The binder covers a mostly helical surface of a rhodanese domain-containing protein from Flavobacteriales, where a hydrophobic patch lies among polar and charged side chains. It is a helical minibinder of 73 residues.

Target sequence: MKTICPKECKLKMQDNPSLKVVDIREAFEYEFCNLGNVHIPMQDFLDNVDSLDKTKTYVLMCKSGNRASALANLLICEKGLNNILVMEGGIMGWKEKNDPSLNIE

Starting binder: MTPRERARRALRGLLREAAYLDTGRPDYPPLIDEEETEEEMRRALAVFPPEFREQLAAQYRELRAEVRRRRRQ

Predicted structure:
Amino acid sequence: MKTICPKECKLKMQDNPSLKVVDIREAFEYEFCNLGNVHIPMQDFLDNVDSLDKTKTYVLMCKSGNRASALANLLICEKGLNNILVMEGGIMGWKEKNDPSLNIE
Amino acid sequence: MTPRERARRALRGLLREAAYLDTGRPDYPPLIDEEETEEEMRRALAVFPPEFREQLAAQYRELRAEVRRRRRQ
């Protein structure tokens, strides 16, 4: 399973339209605070993995990185995917590196 | 149960532990005791390449330790 730090992710998003950040958190977490990126709760992402665009790179983001890491490893195990990255530290890491004003709670 | 199904079950358990740590939602029941859970994870790890086995085992232990710490509070 491969990772990307939030600073690198922010820069690559500016220049790489094939890089998609996906917020895999629950709806109540997303509604409270989000980055405006695609929201697909973890179970829905897993259930629809066969529909993923193989030309895209998906950066999974959760709160801390732990859910995203577990999901990425499951996807590697079940589907052999090589187009999945995990955002280091999740949205908490994004707050720390990119936007300290974010209120995640 | 096939090795792949066992791995999926164990990783779903890990997802539940991680979700509990992130959300504080008590809807996720505690996994089985540490020894039973470690054994289930060990069996599931047999389907992964060796470098992932060590990573996953370490991640699982860290999450379990943190969940147990929070439940004592």
């Amino acid at each position: 399973m491969k990772t990307i730090c939030p600073k690198e992710c922010k820069l690559k998003m500016q220049d790489n339209p094939s890089l998609k950040v996906v917020d895999i958190r629950e709806a109540f977490e997303y509604e409270f605070c989000n980055l405006g990126n695609v929201h697909i709760p973890m179970q829905d992402f897993l259930d629809n993995v066969d529909s993923l665009d193989k030309t895209k790179t998906y950066v999974l983001m959760c709160k801390s990185g732990n859910r995203a890491s577990a999901l990425a490893n499951l996807l590697i195990c079940e589907k052999g995917l090589n187009n999945i990255l995990v955002m280091e530290g999740g949205i908490m890491g994004w707050k720390e590196k990119n936007d300290p004003s974010l209120n995640i709670e | 149960m096939t090795p792949r199904e066992r791995a999926r079950r164990a990783l779903r358990g890990l997802l539940r532990e991680a979700a509990y740590l992130d959300t504080g939602r008590p809807d996720y029941p505690p996994l089985i005791d540490e020894e039973e859970t470690e054994e289930e994870m060990r069996r599931a790890l047999a389907v992964f390449p060796p470098e992932f086995r060590e990573q996953l085992a370490a991640q699982y232990r860290e999450l379990r330790a943190e969940v147990r710490r929070r439940r004592r509070q």

The binder's first helix lays Leu11, Leu14 and Leu15 across the patch formed by target Met42, Ala70, Leu71 and Leu74, while its fourth helix meets target Asn66 and Asn73. Each trial changes binder residues in the baseline, the best design so far. All structures, and all gains, losses and ties, are computed estimates rather than measurements.

Q: What comes of proline in place of Thr23 and aspartate in place of Gln59?

A: The design ranks lower, and the baseline stays. Thr23, ending the first helix, rests on target Phe28, while Gln59 in the fourth grazes target Asn66, Ser69, Ala70 and Asn73. The variant cannot be placed reliably. Proline may distort the helix end, but either change could be responsible.

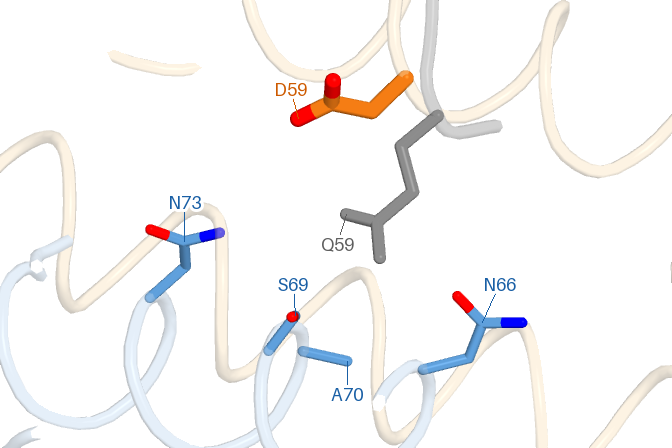
Aspartate in place of Gln59, overlaid on the earlier pose near target Asn66, Ser69, Ala70 and Asn73 (old side chain gray, new orange, target blue). Here and below, any dashes link polar atoms that lie close in one sampled model; the description keeps to bonds found in a majority of the models.

Q: How about methionine in place of Arg8 and histidine in place of Thr23?

A: Predicted binding is reduced, so neither is kept. In the baseline, Arg8 of the first helix forms a salt bridge with target Glu78. Histidine may fit against target Phe28 less neatly than threonine, though the variant's position is too uncertain to tell.

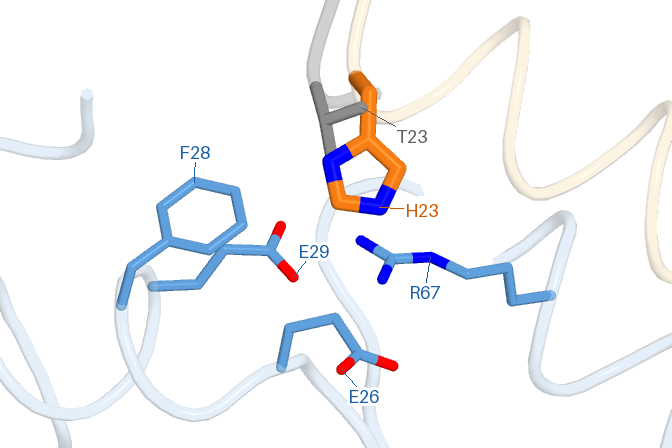
Histidine in place of Thr23, near target Glu26, Phe28, Glu29 and Arg67.

Q: What follows from alanine in place of Arg12 and leucine in place of Val47?

A: This is a poorer predicted binder and is dropped. Arg12 only brushes target Gln43 and Leu46, and Val47, in a loop, has no lasting contact. With no dependable model of the new complex, the contacts leave the loss unexplained.

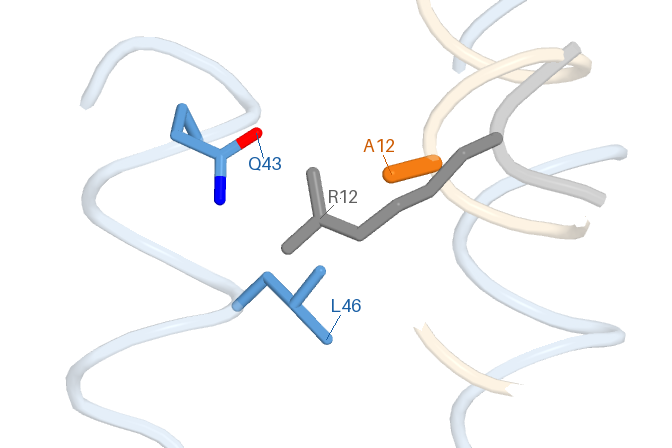
Alanine in place of Arg12, near target Gln43 and Leu46.

Q: And glutamate in place of Arg4, with alanine in place of Thr23?

A: The pair is computed to be unfavorable and is discarded. Arg4 donates a hydrogen bond to the backbone of target Glu78, which a negatively charged glutamate cannot do, and alanine offers target Phe28 less surface. Either explanation is an inference, since the variant's placement is unresolved.

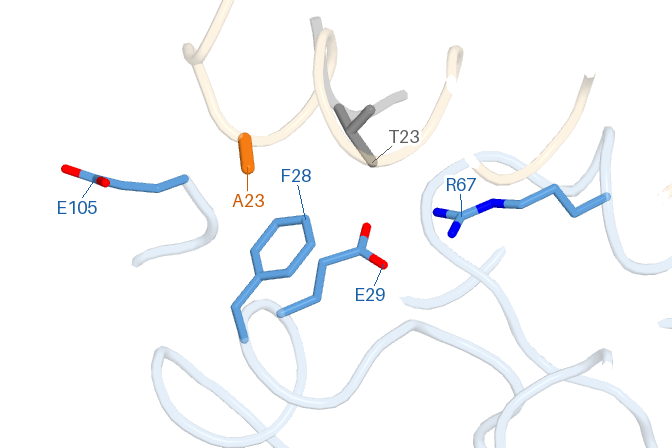
Alanine in place of Thr23, near target Phe28, Glu29 and Arg67.

Q: What happens with histidine in place of Arg8 and phenylalanine in place of Arg25?

A: Predicted affinity is lower, leaving the starting design as the baseline. There, Arg8 pairs with target Glu78, and loop residue Arg25 lies against target Phe28. Both flexible arginines give way to rings, but no trustworthy complex shows which change matters.

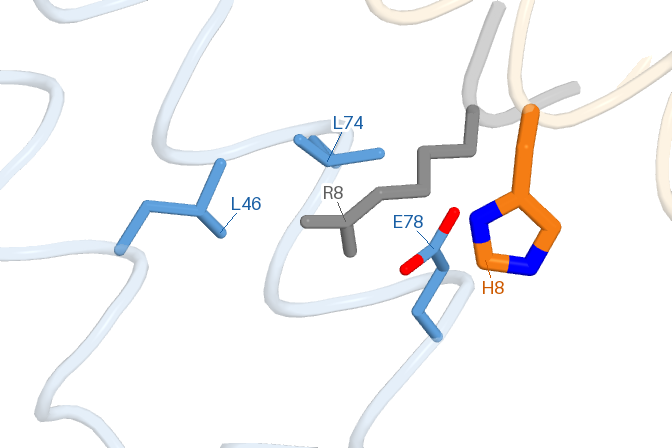
Histidine in place of Arg8, near target Leu46, Leu74 and Glu78.

Q: How does the design fare with glutamine in place of Leu14 and leucine in place of Pro29?

A: It ranks higher and becomes the baseline. Leu14 sits against target Ala70, which glutamine only skims, and position 29 in the second helix has no steady contact either way. The gains lie elsewhere: binder Leu11 meets target Asn73, binder Arg12 meets target Leu74, and binder Tyr28 hydrogen-bonds to target Glu26. Removing proline may let the neighboring tyrosine settle, although neither change is tested alone.

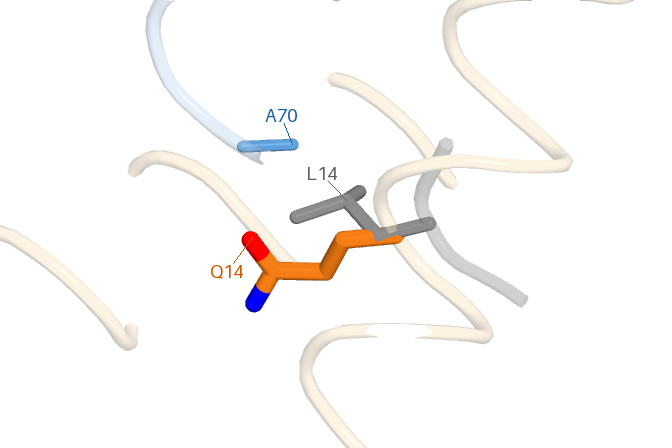
Glutamine in place of Leu14, beside target Ala70.

Q: What about methionine in place of both Leu15 and Phe52?

A: Predicted binding is improved, and both are carried forward. Met15 keeps leucine's contacts with target Met42, Ala70 and Leu71 but not Arg67. Met52, in the fourth helix, grazes target Met1 as phenylalanine does, and also Asn73. Binder Leu11 loses target Cys77, and binder Arg12 loses target Leu74. Flexible methionine may suit the hydrophobic patch, but the contacts do not account for the gain.

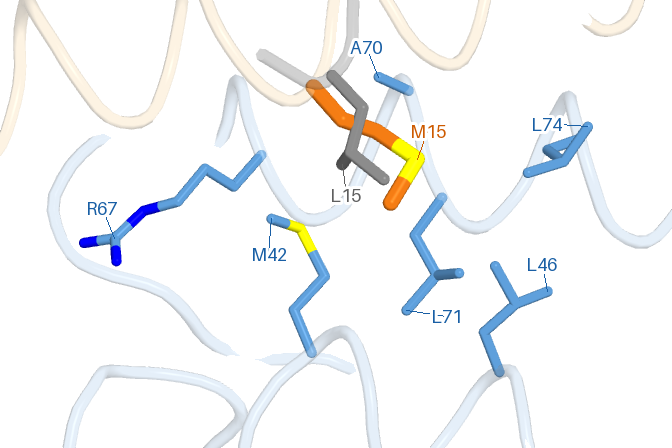
Methionine in place of Leu15, among target Met42, Ala70, Leu71 and Leu74.

Q: What is the effect of valine in place of both Glu35 and Leu45?

A: Predicted binding is essentially unchanged, and the baseline stands. Position 35 is in a loop and position 45 in the third helix. Neither engages the target before or after, which fits the tie.

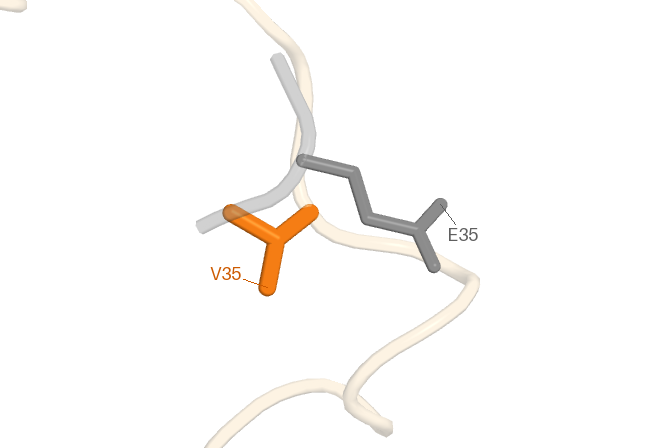
Valine in place of Glu35, with the old binder overlaid on the new pose and no target residue nearby.

Q: What do glutamate in place of Gln55 and asparagine in place of Gln59 do?

A: The design ranks about the same and is not adopted. Both fourth-helix glutamines lightly touch target Met1, and Gln59 also target Asn73. Their replacements give up these contacts, which apparently contribute little here.

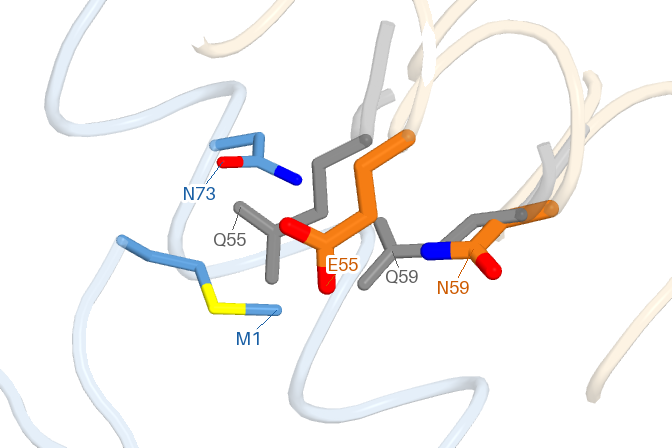
Asparagine in place of Gln59 and glutamate in place of Gln55, near target Met1 and Asn73.

Q: What of tyrosine in place of Val47, leucine in place of Phe48 and isoleucine in place of Leu56?

A: Together they make a better predicted binder, the new baseline. In the loop, Tyr47 skims target Cys77 as valine does, while position 48 shifts from target Asn73 to Cys77. Ile56 stays on target Asn73. Binder Leu11, Tyr28 and Met52 gain packing against target Cys77, Glu26 and Ile76, respectively. This suggests a closer overall fit, with the credit shared.

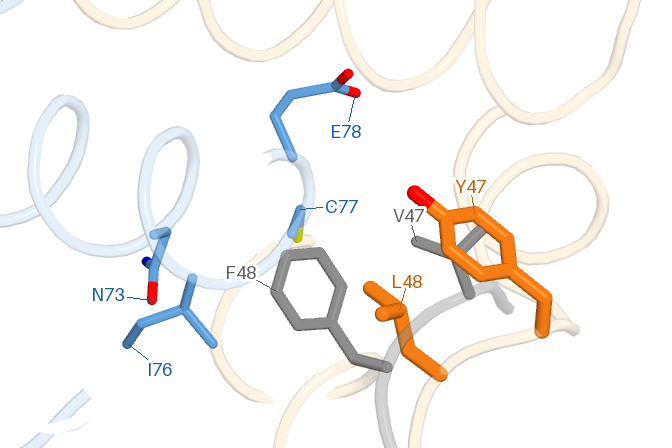
Leucine in place of Phe48 and tyrosine in place of Val47, near target Asn73, Ile76 and Cys77.

Q: How do phenylalanine in place of Leu11 and aspartate in place of Ala18 turn out?

A: Predicted affinity is far lower, and both are rejected. Leu11 nestles among target Asn73, Leu74 and Cys77, and Ala18 sits against target Asn66 and Arg67. No reliable complex emerges. A ring may crowd the first site, and burying a charge at the second may be costly even beside arginine.

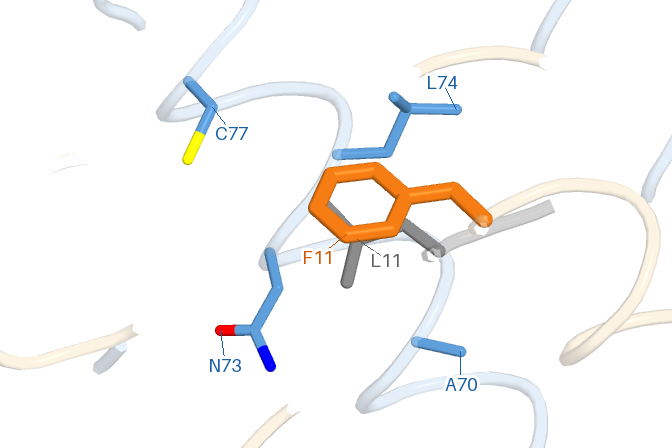
Phenylalanine in place of Leu11, among target Ala70, Asn73, Leu74 and Cys77.

Q: And lysine in place of Arg25, with glutamate in place of Gln55?

A: The pair is computed to be neutral, so the baseline holds. Lysine, long and positive like arginine, still leans on target Phe28. Gln55 now lies against target Met1 and hydrogen-bonds to its backbone, and the similarly sized glutamate preserves both contacts.

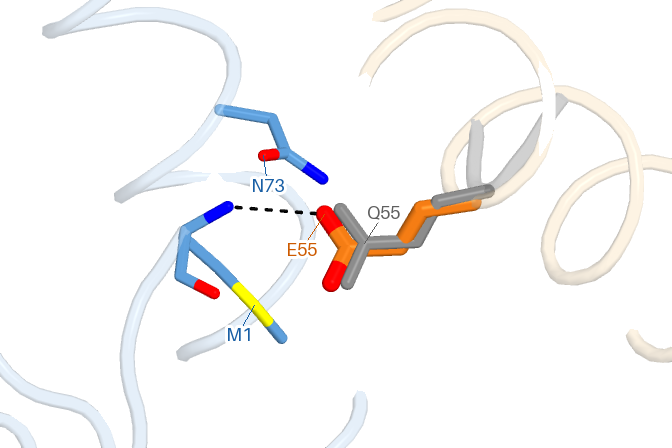
Glutamate in place of Gln55, near target Met1 and Asn73.

Q: What results from leucine in place of Arg12 and valine in place of Thr23?

A: Predicted affinity is about level, and neither is retained. Arg12 brushes target Gln43, Leu46 and Leu74, whereas leucine settles against Leu74. Valine keeps threonine's branched shape and its contact with target Phe28, suggesting that the hydroxyl is dispensable.

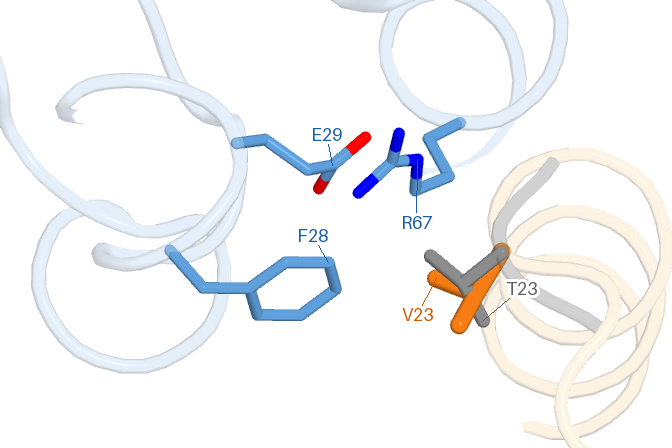
Valine in place of Thr23, near target Phe28, Glu29 and Arg67.

Q: What happens with tryptophan in place of Asp22 and threonine in place of Leu63?

A: The design ranks far lower and is set aside. Asp22, late in the first helix, forms a salt bridge with target Arg67 and hydrogen-bonds to target Ser64 and, through its backbone, Lys63. Leu63 in the fourth helix covers target Asn66. Bulky, uncharged tryptophan probably disrupts the polar network, but the variant has no clear placement and threonine may share the blame.

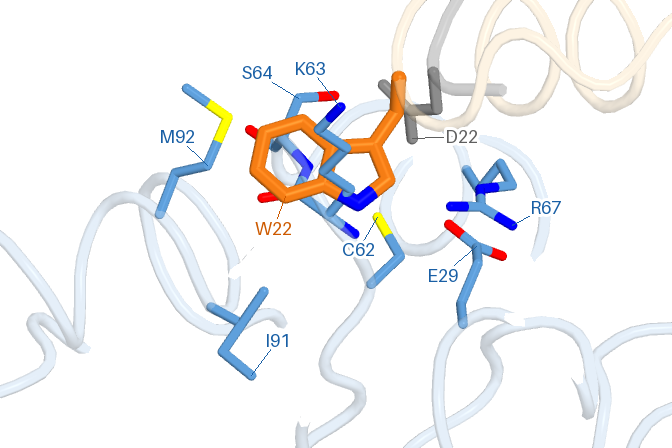
Tryptophan in place of Asp22, overlaid on the earlier pose near target Lys63, Ser64 and Arg67.

Q: How about glycine in place of Arg8 and valine in place of Leu45?

A: Predicted binding is greatly improved, and both enter the baseline. By now Arg8 rests on target Leu74 and Glu78 without its original salt bridge, and glycine only skims these and Cys77. Binder Arg4 gains contact with target Cys77 as binder Leu48 loses it. Val45 stays off the interface and is part of an earlier neutral pair, so glycine is the likelier cause, perhaps by letting the helix sit closer.

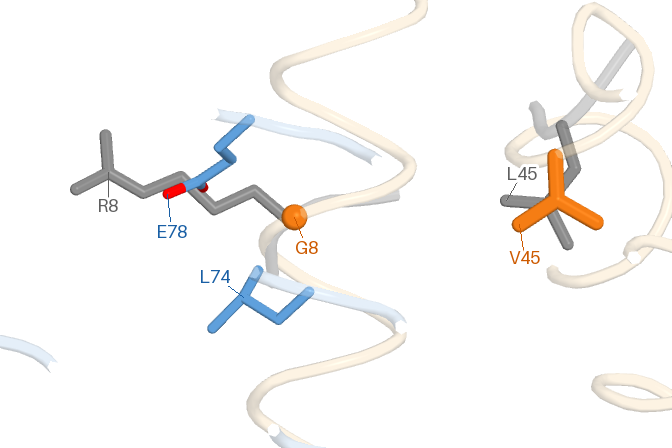
Glycine in place of Arg8 and valine in place of Leu45, with target Leu74 and Glu78.

Q: What comes of arginine in place of Ala19 and leucine in place of Gln59?

A: The result is a poorer predicted binder, which is not kept. Arg19 retains alanine's contact with target Arg67, adding target Met42 and a salt bridge to target Glu26, but binder Tyr28 loses its hold on that glutamate. Leu59 trades a hydrogen bond to the backbone of target Asn66 for packing against Asn66 and Ala70, while binder Glu62 gains a hydrogen bond to Asn66. The displaced interactions may be worth more than the new ones.

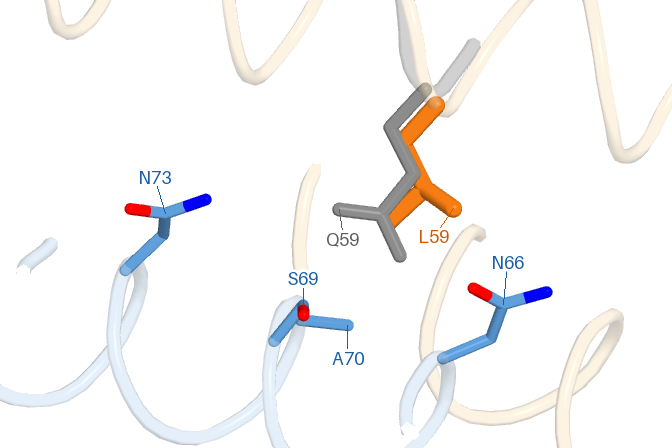
Leucine in place of Gln59, near target Asn66, Ser69, Ala70 and Asn73.

Q: What follows from leucine in place of Arg4 and glutamine in place of Ala18?

A: Predicted binding is reduced, and the baseline remains. Arg4 lies along target Cys77 and Glu78, whereas leucine scarcely reaches Cys77. Gln18 still meets target Asn66 and Arg67, and binder Met15, Ala19 and Arg25 gain target Leu46, Met42 and Glu26, respectively. However, binder Asp22 loses its hydrogen bonds to target Lys63 and Ser64, possibly because the larger glutamine props the helix away.

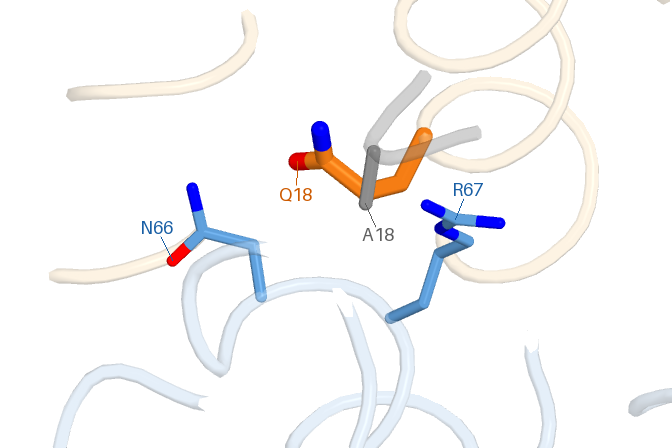
Glutamine in place of Ala18, beside target Asn66 and Arg67.

The best design overall comes from the trial that introduces Gly8 and Val45. It also carries Gln14, Met15, Leu29, Tyr47, Leu48, Met52 and Ile56, ranks far higher than the start, and has a confidently predicted interface.

Final binder: MTPRERAGRALRGQMREAAYLDTGRPDYLPLIDEEETEEEMRRAVAYLPPEMREQIAAQYRELRAEVRRRRRQ

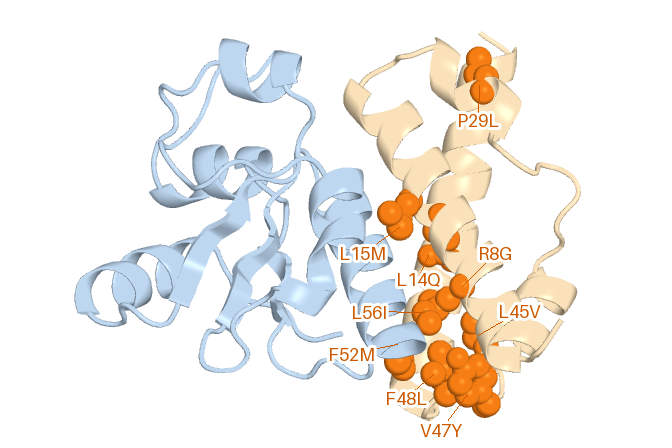
The final complex, with the target pale blue, the binder pale orange and side chains that differ from the start as orange spheres.

The predictions favor a first helix with aliphatic side chains on the target's hydrophobic patch: Leu11 against target Asn73, Leu74 and Cys77, and Met15 against target Met42, Ala70, Leu71 and Leu74. They favor small residues at binder positions 8, 18 and 19, and aspartate at 22 to engage target Lys63, Ser64 and Arg67. Binder Arg4 covers target Cys77 and Glu78, and binder Arg12 ends up salt-bridged to that glutamate.

At the edge, target Phe28 accepts threonine or valine at binder position 23 and arginine or lysine at 25, while binder Tyr28 hydrogen-bonds to target Glu26. The fourth helix supplies hydrophobic Met52, Ile56 and Leu63 along target Ile76, Asn73 and Asn66, with Gln55 and Gln59 bonding to the target backbone.

Because the changes come in groups, the warnings are tentative. The predictions argue against a ring at binder position 11, larger residues at 18 or 19, proline, histidine or alanine at 23, replacing Arg4 or Asp22, and adding contacts at the expense of the hydrogen bonds made by Asp22 and Tyr28.